The target is a STAS domain-containing protein from Mycobacteriaceae.

Target sequence: MPSIDHLTFSTEWLAPYEVRITVAGSVDAANAATLEEYVLRRGANSRRLTLDMTGVDFLSTAGFSVLCVISERCVRANVDWTLVSNPTVRRVLDVCDPHLTLPLAS

Starting nanobody, numbered sequentially along the chain: QLQLVESGGGLVQAGGSMRLSCAASGTIKAYVMGWHRQAPGKQRELVAKIGGSRTKYDDSVKGRFTISRDNTKNTVYLQMNSLKVEDTAVYYCAAFRPFGSTPDYWGQGTQVTVSS

Predicted structure:
């Protein structure tokens, strides 16, 4: 499975200001900016955001940096956001986010 | 402006258990929440913290203490089991803003005294 060539998105509005964005594939330096733009564009119109990364099979440090940008923007805009992960994403966060700042769902 | 109020402290015999609660005046979901303690003559030190679903513990309490939270009640808990005399301290609830390295908000503290 080519982990760096494929990234897909989908958006589901659960309510007028509540959005679920699903991301699948590999997040790397080549596509991290696309992830950022996609999420922030939709999140600007929300009060509650779920970023579903259960389908992500690779997350680079560039991808992690984008999650930090998303978090900072959500905090500044008072958007209640949650990150839904998987074991692969969780392992990256355990290394890269030692202060537990990203809002990982249980 | 977030206000934090601790409760549940008191006197307990070594080997005993105690549960601390920290009630927040507002929503805590976006914060990393923590418990710190300060023993007489020592600096305040982190005991446990919780961010989203993830937790971290100081080595001295790992396996004995459990931090948890209920975001619907804006409350953080510290379950302390197998207490030792060296756990005697004032325990403080704290809140970190995202990407902050030090707490932005503190409670007034609750005394925990462990007697032998």

Every structure and binding outcome here comes from computation, and none has been measured.

## Trial 1: Positions 51, 54, 55 and 99

The binder's Arg54, in CDR2, forms a salt bridge with target Asp97 and hydrogen bonds to the target backbone at Leu93, Asp97 and Leu102. Binder Gly51 and Thr55 graze target Leu100, while Phe99 in CDR3 rests against target Cys68, Ser71 and Thr101. Do G51S, R54K, T55E and F99I disrupt association with the target?

Yes, predicted association is severely disrupted, and no reliable pose emerges. Lysine keeps arginine's charge but offers fewer hydrogen bonds, which may matter, though any of the four mutations could contribute.

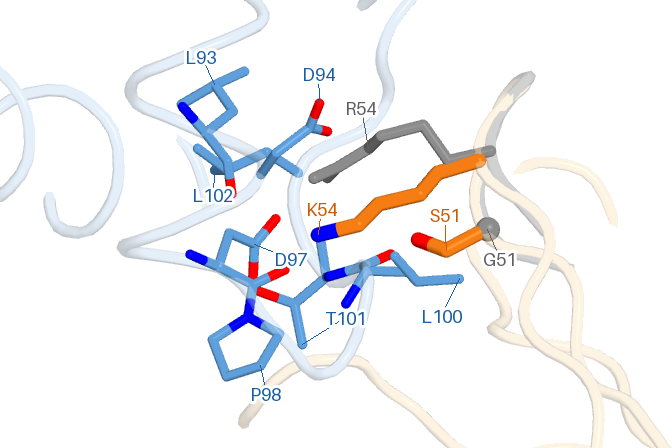
R54K and G51S overlaid on the earlier pose near target Asp97 and Leu100, with old side chains gray, new ones orange and target residues blue. Throughout, dashed lines are the polar contacts of just the one model drawn; some don't hold up in repeat predictions, and the text doesn't count them.

## Trial 2: Positions 29, 49, 54 and 99

Binder Lys29, in CDR1, pairs with target Asp80 and hydrogen bonds to target Thr82; binder Lys49 hydrogen bonds to target His99. Do K29S and K49L, with R54V and F99N, bring about stronger binding than that of the running best, still the starting design?

No, predicted binding weakens greatly. The binder cannot be placed with confidence, plausibly because three positive side chains and an aromatic ring disappear together.

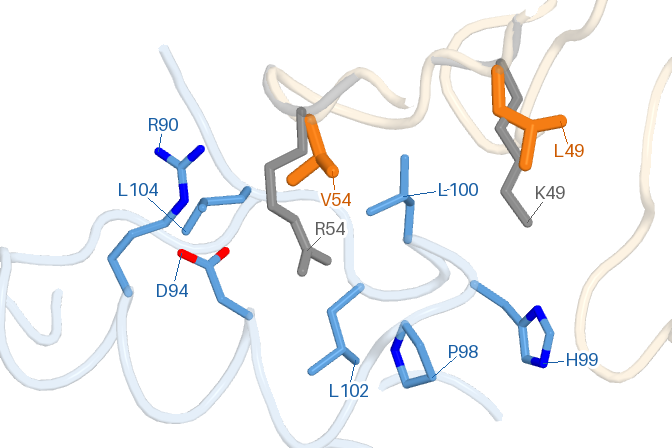
R54V and K49L overlaid on the earlier pose, near target His99, Leu100 and Leu104.

## Trial 3: Positions 29, 51, 56 and 99

Binder Lys56 lies against target Pro98 and Leu100, hydrogen bonding to that proline's backbone. Is binding impaired by K56R together with K29D, G51L and F99N?

Yes, heavily impaired in the prediction, with no dependable pose even though binder Arg54 remains. One possible cause is repulsion between the binder's new Asp29 and target Asp80.

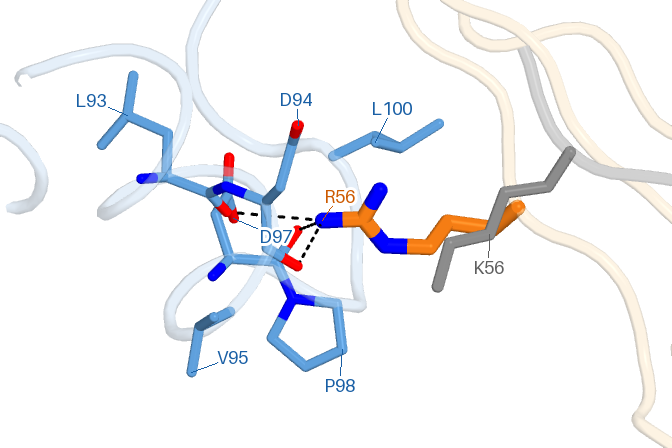
K56R with target Asp97, Pro98 and Leu100.

## Trial 4: Positions 32, 53, 54 and 99

Binder Val32 brushes target His99, Leu100 and Thr101, and binder Ser53 hydrogen bonds to the target backbone at Leu104 and Ala105. Can you tell whether binding gets worse or better with V32L, S53G, R54K and F99P?

Much worse, the prediction says, and the pose is uncertain. Glycine adds flexibility and proline restricts it, so both CDR2 and CDR3 may change shape as well as lose contacts.

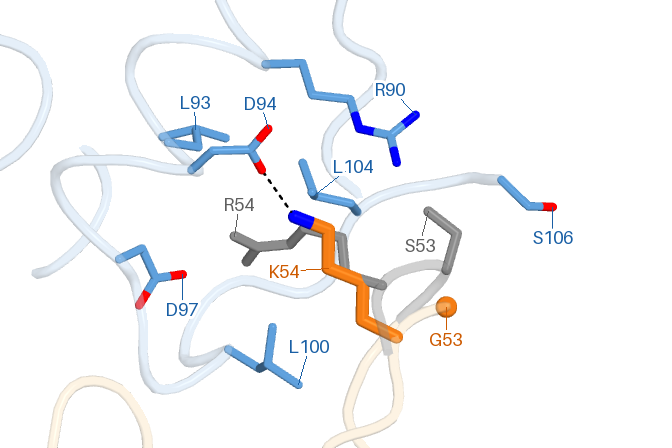
R54K and S53G with target Asp97, Leu104 and Ser106.

## Trial 5: Positions 50, 51, 54 and 99

Binder Ile50, like neighboring Gly51, only skims target Leu100. Do I50V, G51E, R54L and F99W give the target a stronger partner than the running best?

No, a far weaker one is predicted, without a settled pose. Leucine cannot replace arginine's salt bridge to target Asp97, so this result says little about whether tryptophan alone would suit binder position 99.

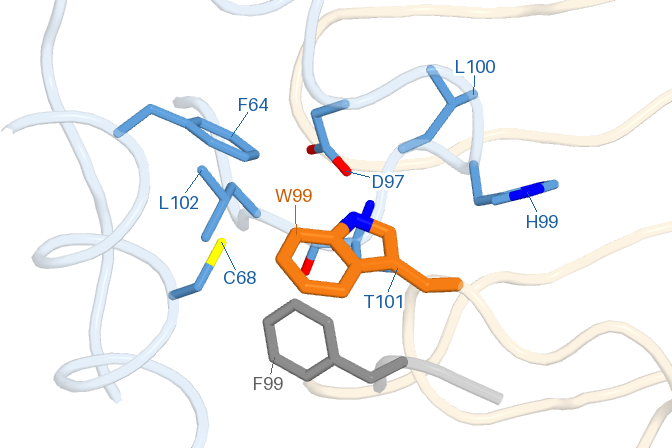
F99W overlaid on the earlier pose, near target Phe64, Cys68 and Thr101.

## Trial 6: Positions 29, 49, 53 and 99

Binder Lys29, Lys49, Ser53 and Phe99 reach across the site, to target Asp80, His99, Leu104 and Ser71 respectively. If K29Q, K49L, S53W and F99L were made, would binding suffer?

Yes, modelled binding would suffer badly, leaving no trustworthy arrangement. Binder Arg54 apparently cannot hold the complex when the polar contacts and side-chain shapes around it change this much.

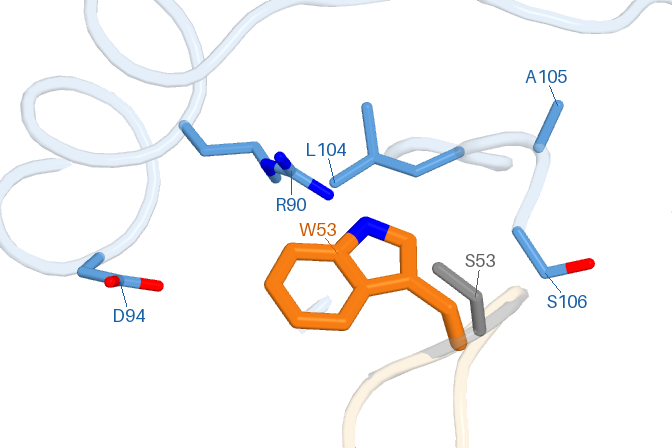
S53W with target Leu104, Ala105 and Ser106.

## Trial 7: Position 54

Besides its polar bonds, binder Arg54 lies against target Leu100, Leu104 and the similarly charged Arg90. Does R54H alone disrupt association?

Yes, computed association is severely disrupted, and no convincing pose survives. Here the loss belongs to one mutation. Histidine is shorter and mostly neutral, so it probably can neither pair with target Asp97 nor span the backbone oxygens that arginine reaches.

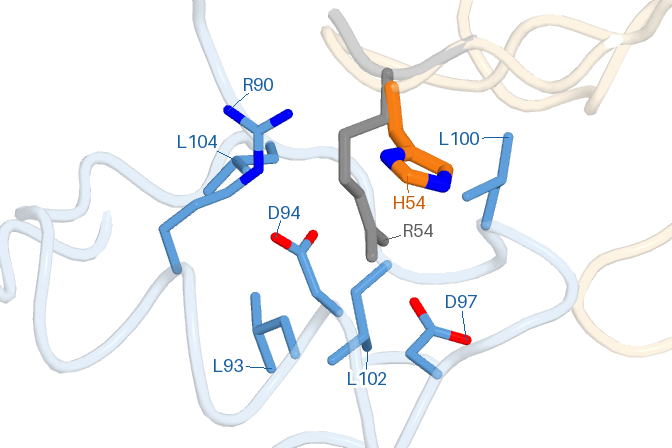
R54H overlaid on the earlier pose, near target Leu93, Asp97 and Leu102.

## Trial 8: Positions 50, 51, 54 and 99

I50E and G51R put charges where the binder grazes target Leu100, while R54Y and F99I replace the partners of target Asp97 and Ser71. Does this set bring about stronger binding than that of the running best?

No, predicted binding weakens sharply, and the placement is unreliable. In this combination, an arginine at binder position 51 does not seem to substitute for the one at 54.

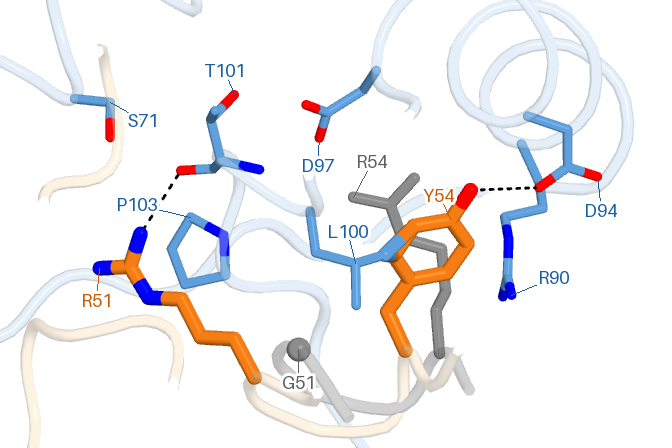
R54Y and G51R with target Asp97, Leu100 and Pro103.

## Trial 9: Positions 50, 51, 53 and 54

I50L, G51D, S53N and R54Q all fall in CDR2, where the old residues meet target Asp97, Leu100 and Leu104. Is binding impaired by these mutations?

Yes, it is predicted to be greatly impaired, with no clear pose. Glutamine can donate hydrogen bonds but lacks arginine's charge and reach, a likely contributor among the four changes.

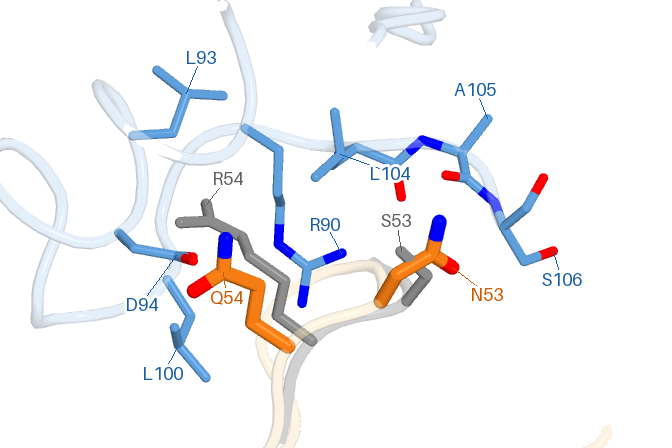
R54Q and S53N overlaid on the earlier pose, near target Leu93, Leu104 and Ala105.

## Trial 10: Position 51

Binder Gly51 has no side chain and makes only glancing contact with target Leu100. Can you tell whether binding gets worse or better with G51Y?

Better, by the prediction, and G51Y joins the running best. The binder's Tyr51 lies along target Leu100, Thr101, Leu102 and Pro103, where its broad ring probably covers a largely nonpolar stretch of loop. Binder Arg54 gains a salt bridge to target Asp94, although it and binder Lys56 each lose a hydrogen bond to the target backbone.

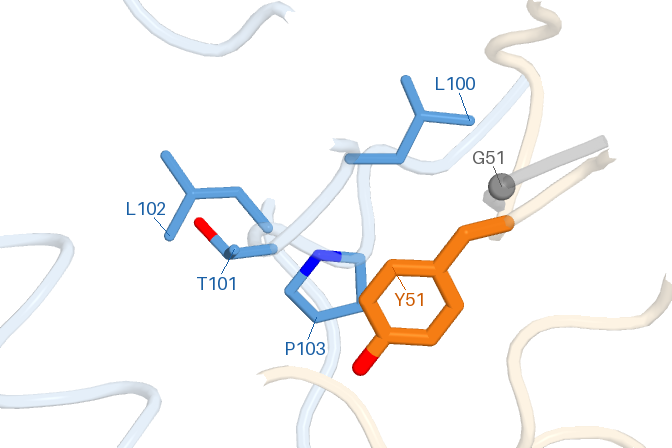
G51Y with target Leu100, Thr101, Leu102 and Pro103.

## Trial 11: Positions 29, 51, 56 and 99

Binder Phe99 now meets target Ser71, Glu72, Val75 and Thr101. Binder Lys29 still pairs with target Asp80, and binder Lys56 leans on target Pro98 and Leu100. Do K29R, Y51G, K56Y and F99Y give the target a stronger partner than the running best?

No, a much weaker one is expected, and its pose is unresolved. Removing the binder's Tyr51 gives up the recent gain, but the starting design docks with glycine there, so the other mutations probably contribute.

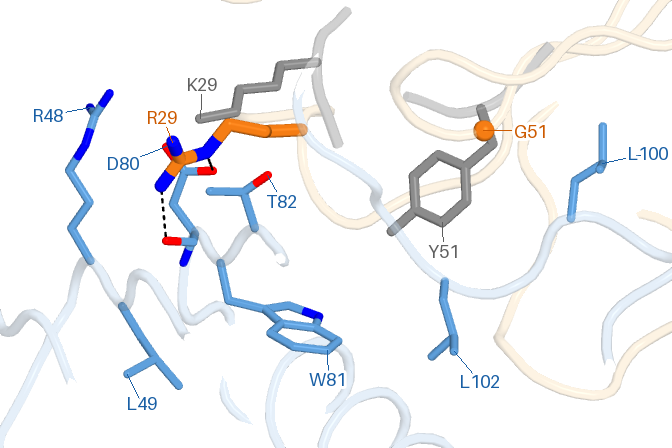
K29R and Y51G with target Asp80, Thr82 and Leu100.

## Trial 12: Positions 29, 30, 52 and 100

Binder Ala30 and Gly100 have no steady target contact, binder Gly52 just reaches target Leu104, and binder Lys29 holds target Asp80 and Thr82. If K29R, A30N, G52R and G100L were made, would binding suffer?

No, predicted binding would actually improve, and all four are carried forward. Binder Arg52 forms a salt bridge with target Asp80, hydrogen bonds to target Thr82 and the Trp81 backbone, and rests on target Pro103. Binder Arg29 keeps the lysine's partners despite nearby target Arg48, and binder Asn30 brushes target Asp80. The binder's Leu100 settles against Val75 and Arg76 on a target helix. Both the polar network and the added nonpolar contact may help, but this trial cannot separate them.

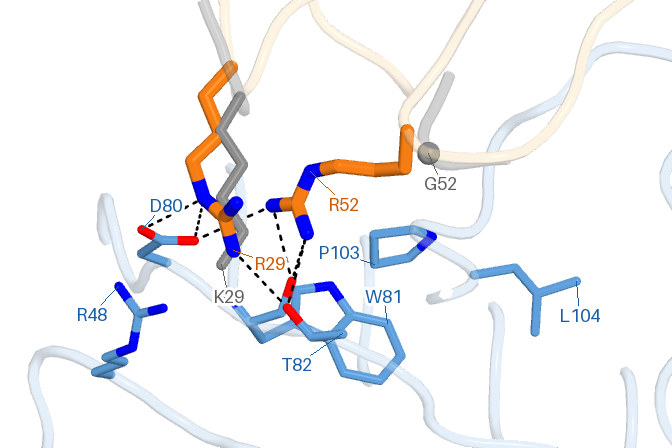
K29R and G52R with target Arg48, Asp80, Trp81 and Thr82.

## Trial 13: Positions 30, 49, 54 and 98

Binder Asn30 sits by target Asp80, binder Lys49 and Arg54 engage target His99 and Asp97, and the binder's Pro98 touches target Thr101. Do N30Y, K49I, R54G and P98W disrupt association?

Yes, modelled association is drastically disrupted, with no credible pose. Given the result for R54H, deleting that side chain could be enough, though the other mutations may add to the loss.

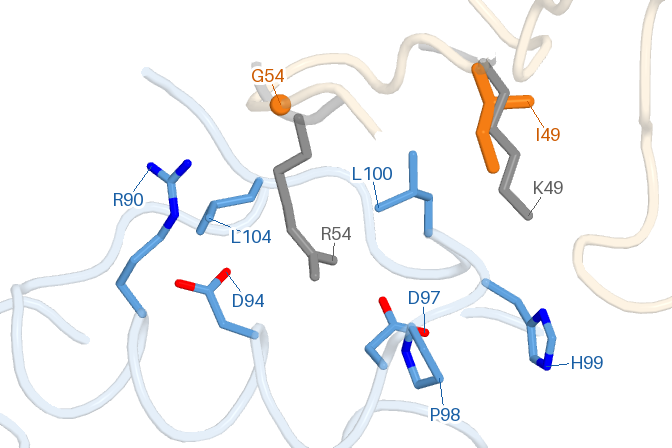
R54G and K49I overlaid on the earlier pose, near target Asp97, His99 and Leu100.

## Trial 14: Position 52

Binder Arg52 bonds to the target strand running from Asp80 to Thr82. Does R52G bring about stronger binding than that of the running best?

No, predicted binding weakens, so the arginine stays. Glycine merely skims target Pro103 and Leu104, and binder Arg29 loses its hydrogen bond to target Thr82. This reversal isolates a contribution from binder Arg52, probably through a long, charged side chain that reaches the strand's acid and hydrogen-bond acceptors.

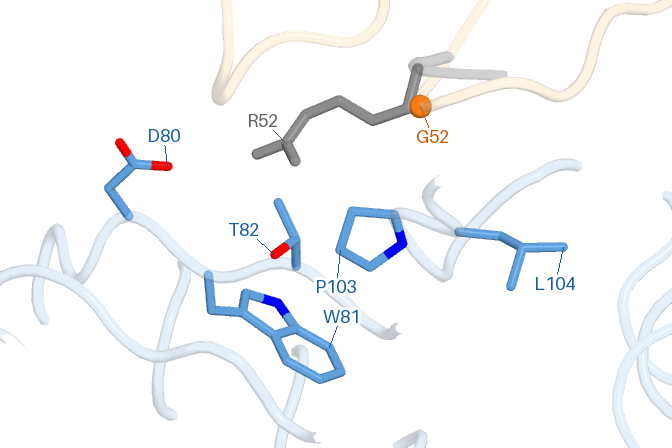
R52G with target Asp80, Thr82 and Pro103.

## Trial 15: Positions 50, 52, 54 and 98

Binder Arg52 and Arg54 pair with target Asp80 and Asp97, while binder Ile50 and Pro98 lie by target Leu100 and Thr101. Is binding impaired by I50V, R52H, R54M and P98H?

Yes, severely impaired in the computation, which finds no secure placement. Neither histidine nor methionine reproduces arginine's charged tip, so the loss of both residues' salt bridges is a reasonable explanation.

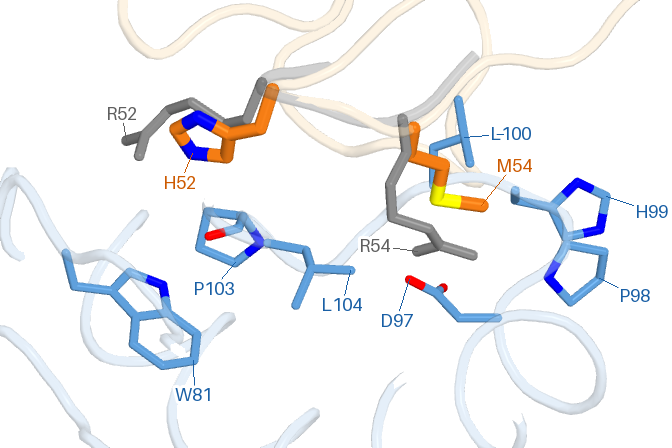
R54M and R52H overlaid on the earlier pose, near target Trp81, Asp97 and Pro103.

## Trial 16: Position 103

The binder's own Pro103, in CDR3, makes no lasting contact with the target. Can you tell whether binding gets worse or better with P103E?

Most likely neither: predicted binding is about the same, and the running best is unchanged. The glutamate also stays clear of the target, which may explain the tolerance. Binder Phe99 loses contact with target Cys68 at no evident cost.

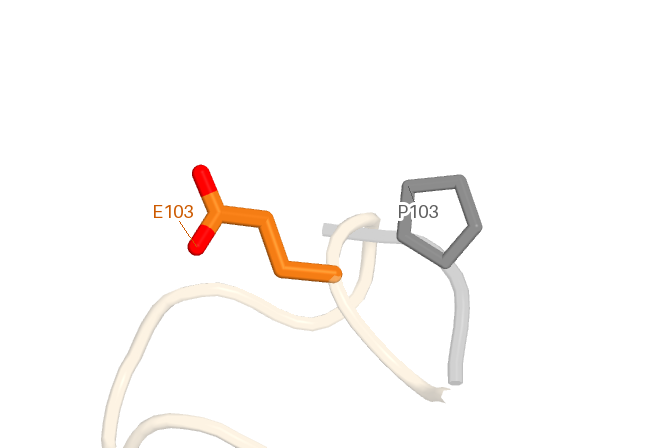
P103E, with no target residue near enough to be drawn.

## Trial 17: Positions 51, 96, 101 and 103

Binder Tyr51 lies along the target loop around Leu100, whereas binder Phe96, Ser101 and Pro103 have no consistent target partners. Do Y51G, F96N, S101P and P103E give the target a stronger partner than the running best?

Yes, a stronger partner is predicted, and all four are kept. Binder Gly51 again only grazes target Leu100, and the new CDR3 residues make no steady contact. Binder Arg52 gains contact with target Leu104, binder Phe99 with target Val75, and binder Arg54 regains its hydrogen bond to the target's Leu102 backbone. Binder Lys49 and Ser53 lose some backbone hydrogen bonds.

These exchanges do not clearly explain the gain. The CDR3 mutations may favor a useful loop shape, and binder Arg52 may make the tyrosine dispensable, but neither idea is tested alone.

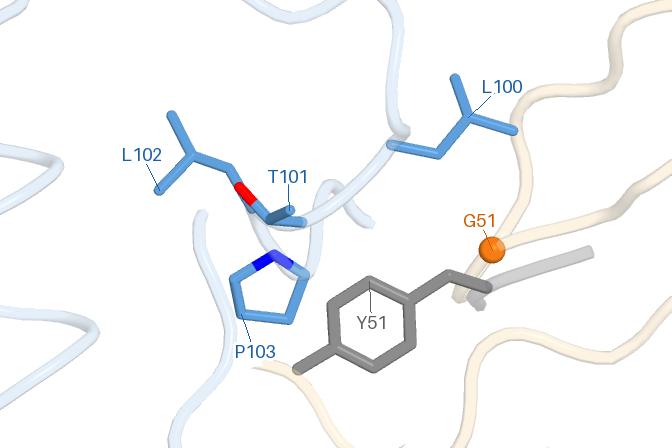
Y51G with target Leu100, Thr101, Leu102 and Pro103.

## Trial 18: Position 49

Binder Lys49 hydrogen bonds to target His99 and lies against both it and target Leu100. If K49Y were made, would binding suffer?

Yes, predicted binding would suffer, so lysine stays. Tyrosine makes only faint contact with those residues, and the hydrogen bond disappears. A rigid ring probably cannot position its donor as the flexible lysine does.

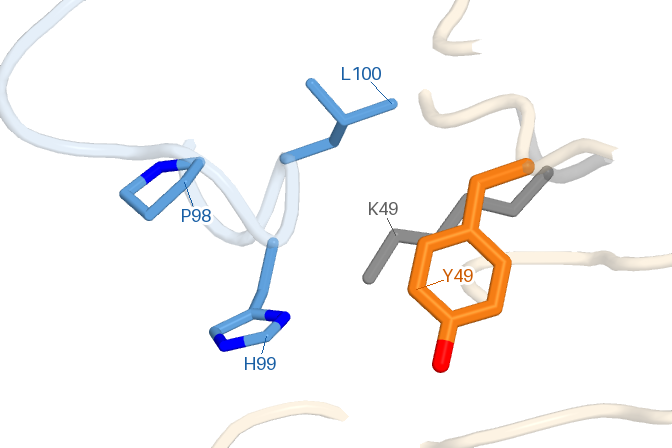
K49Y with target Pro98, His99 and Leu100.

## What does this target want from a binder?

The overall best is the design from trial 17, carrying K29R, A30N, G52R, F96N, G100L, S101P and P103E. Its interface is confidently modelled, and its predicted binding is far better than the starting design's.

Final sequence: QLQLVESGGGLVQAGGSMRLSCAASGTIRNYVMGWHRQAPGKQRELVAKIGRSRTKYDDSVKGRFTISRDNTKNTVYLQMNSLKVEDTAVYYCAANRPFLPTEDYWGQGTQVTVSS

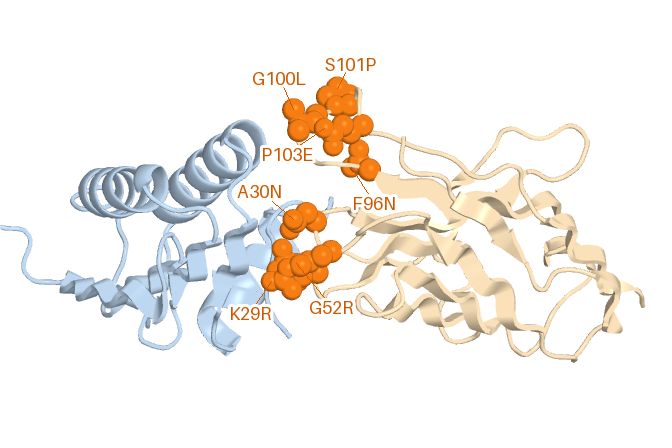
The whole final complex, with the target pale blue, the binder pale orange and side chains that differ from the start as orange spheres.

The predictions favor long, positive side chains that reach the target's aspartates and backbone oxygens. Binder Arg54 serves target Asp97 and the surrounding backbone, while binder Arg52 serves the target strand from Asp80 to Thr82. Binder Lys49 supplies a flexible donor for target His99. Single mutations support each of these three choices.

Other preferences rest on modelled contacts and combined mutations. On the binder, they are arginine or lysine at 29 for target Asp80, a small polar serine at 53 for the target's Leu104 backbone, and lysine at 56 against target Pro98. The nonpolar Phe99 and Leu100 of CDR3 cover the target helix around Val75. Binder position 51 depends on context: tyrosine helps the starting design, yet the best design has glycine.

The predictions disfavor replacing binder Arg54, stripping the side chain from binder Arg52, or putting tyrosine at binder position 49. They also disfavor changing several established contacts at once, and favor keeping that chemistry while varying positions that touch the target little or not at all.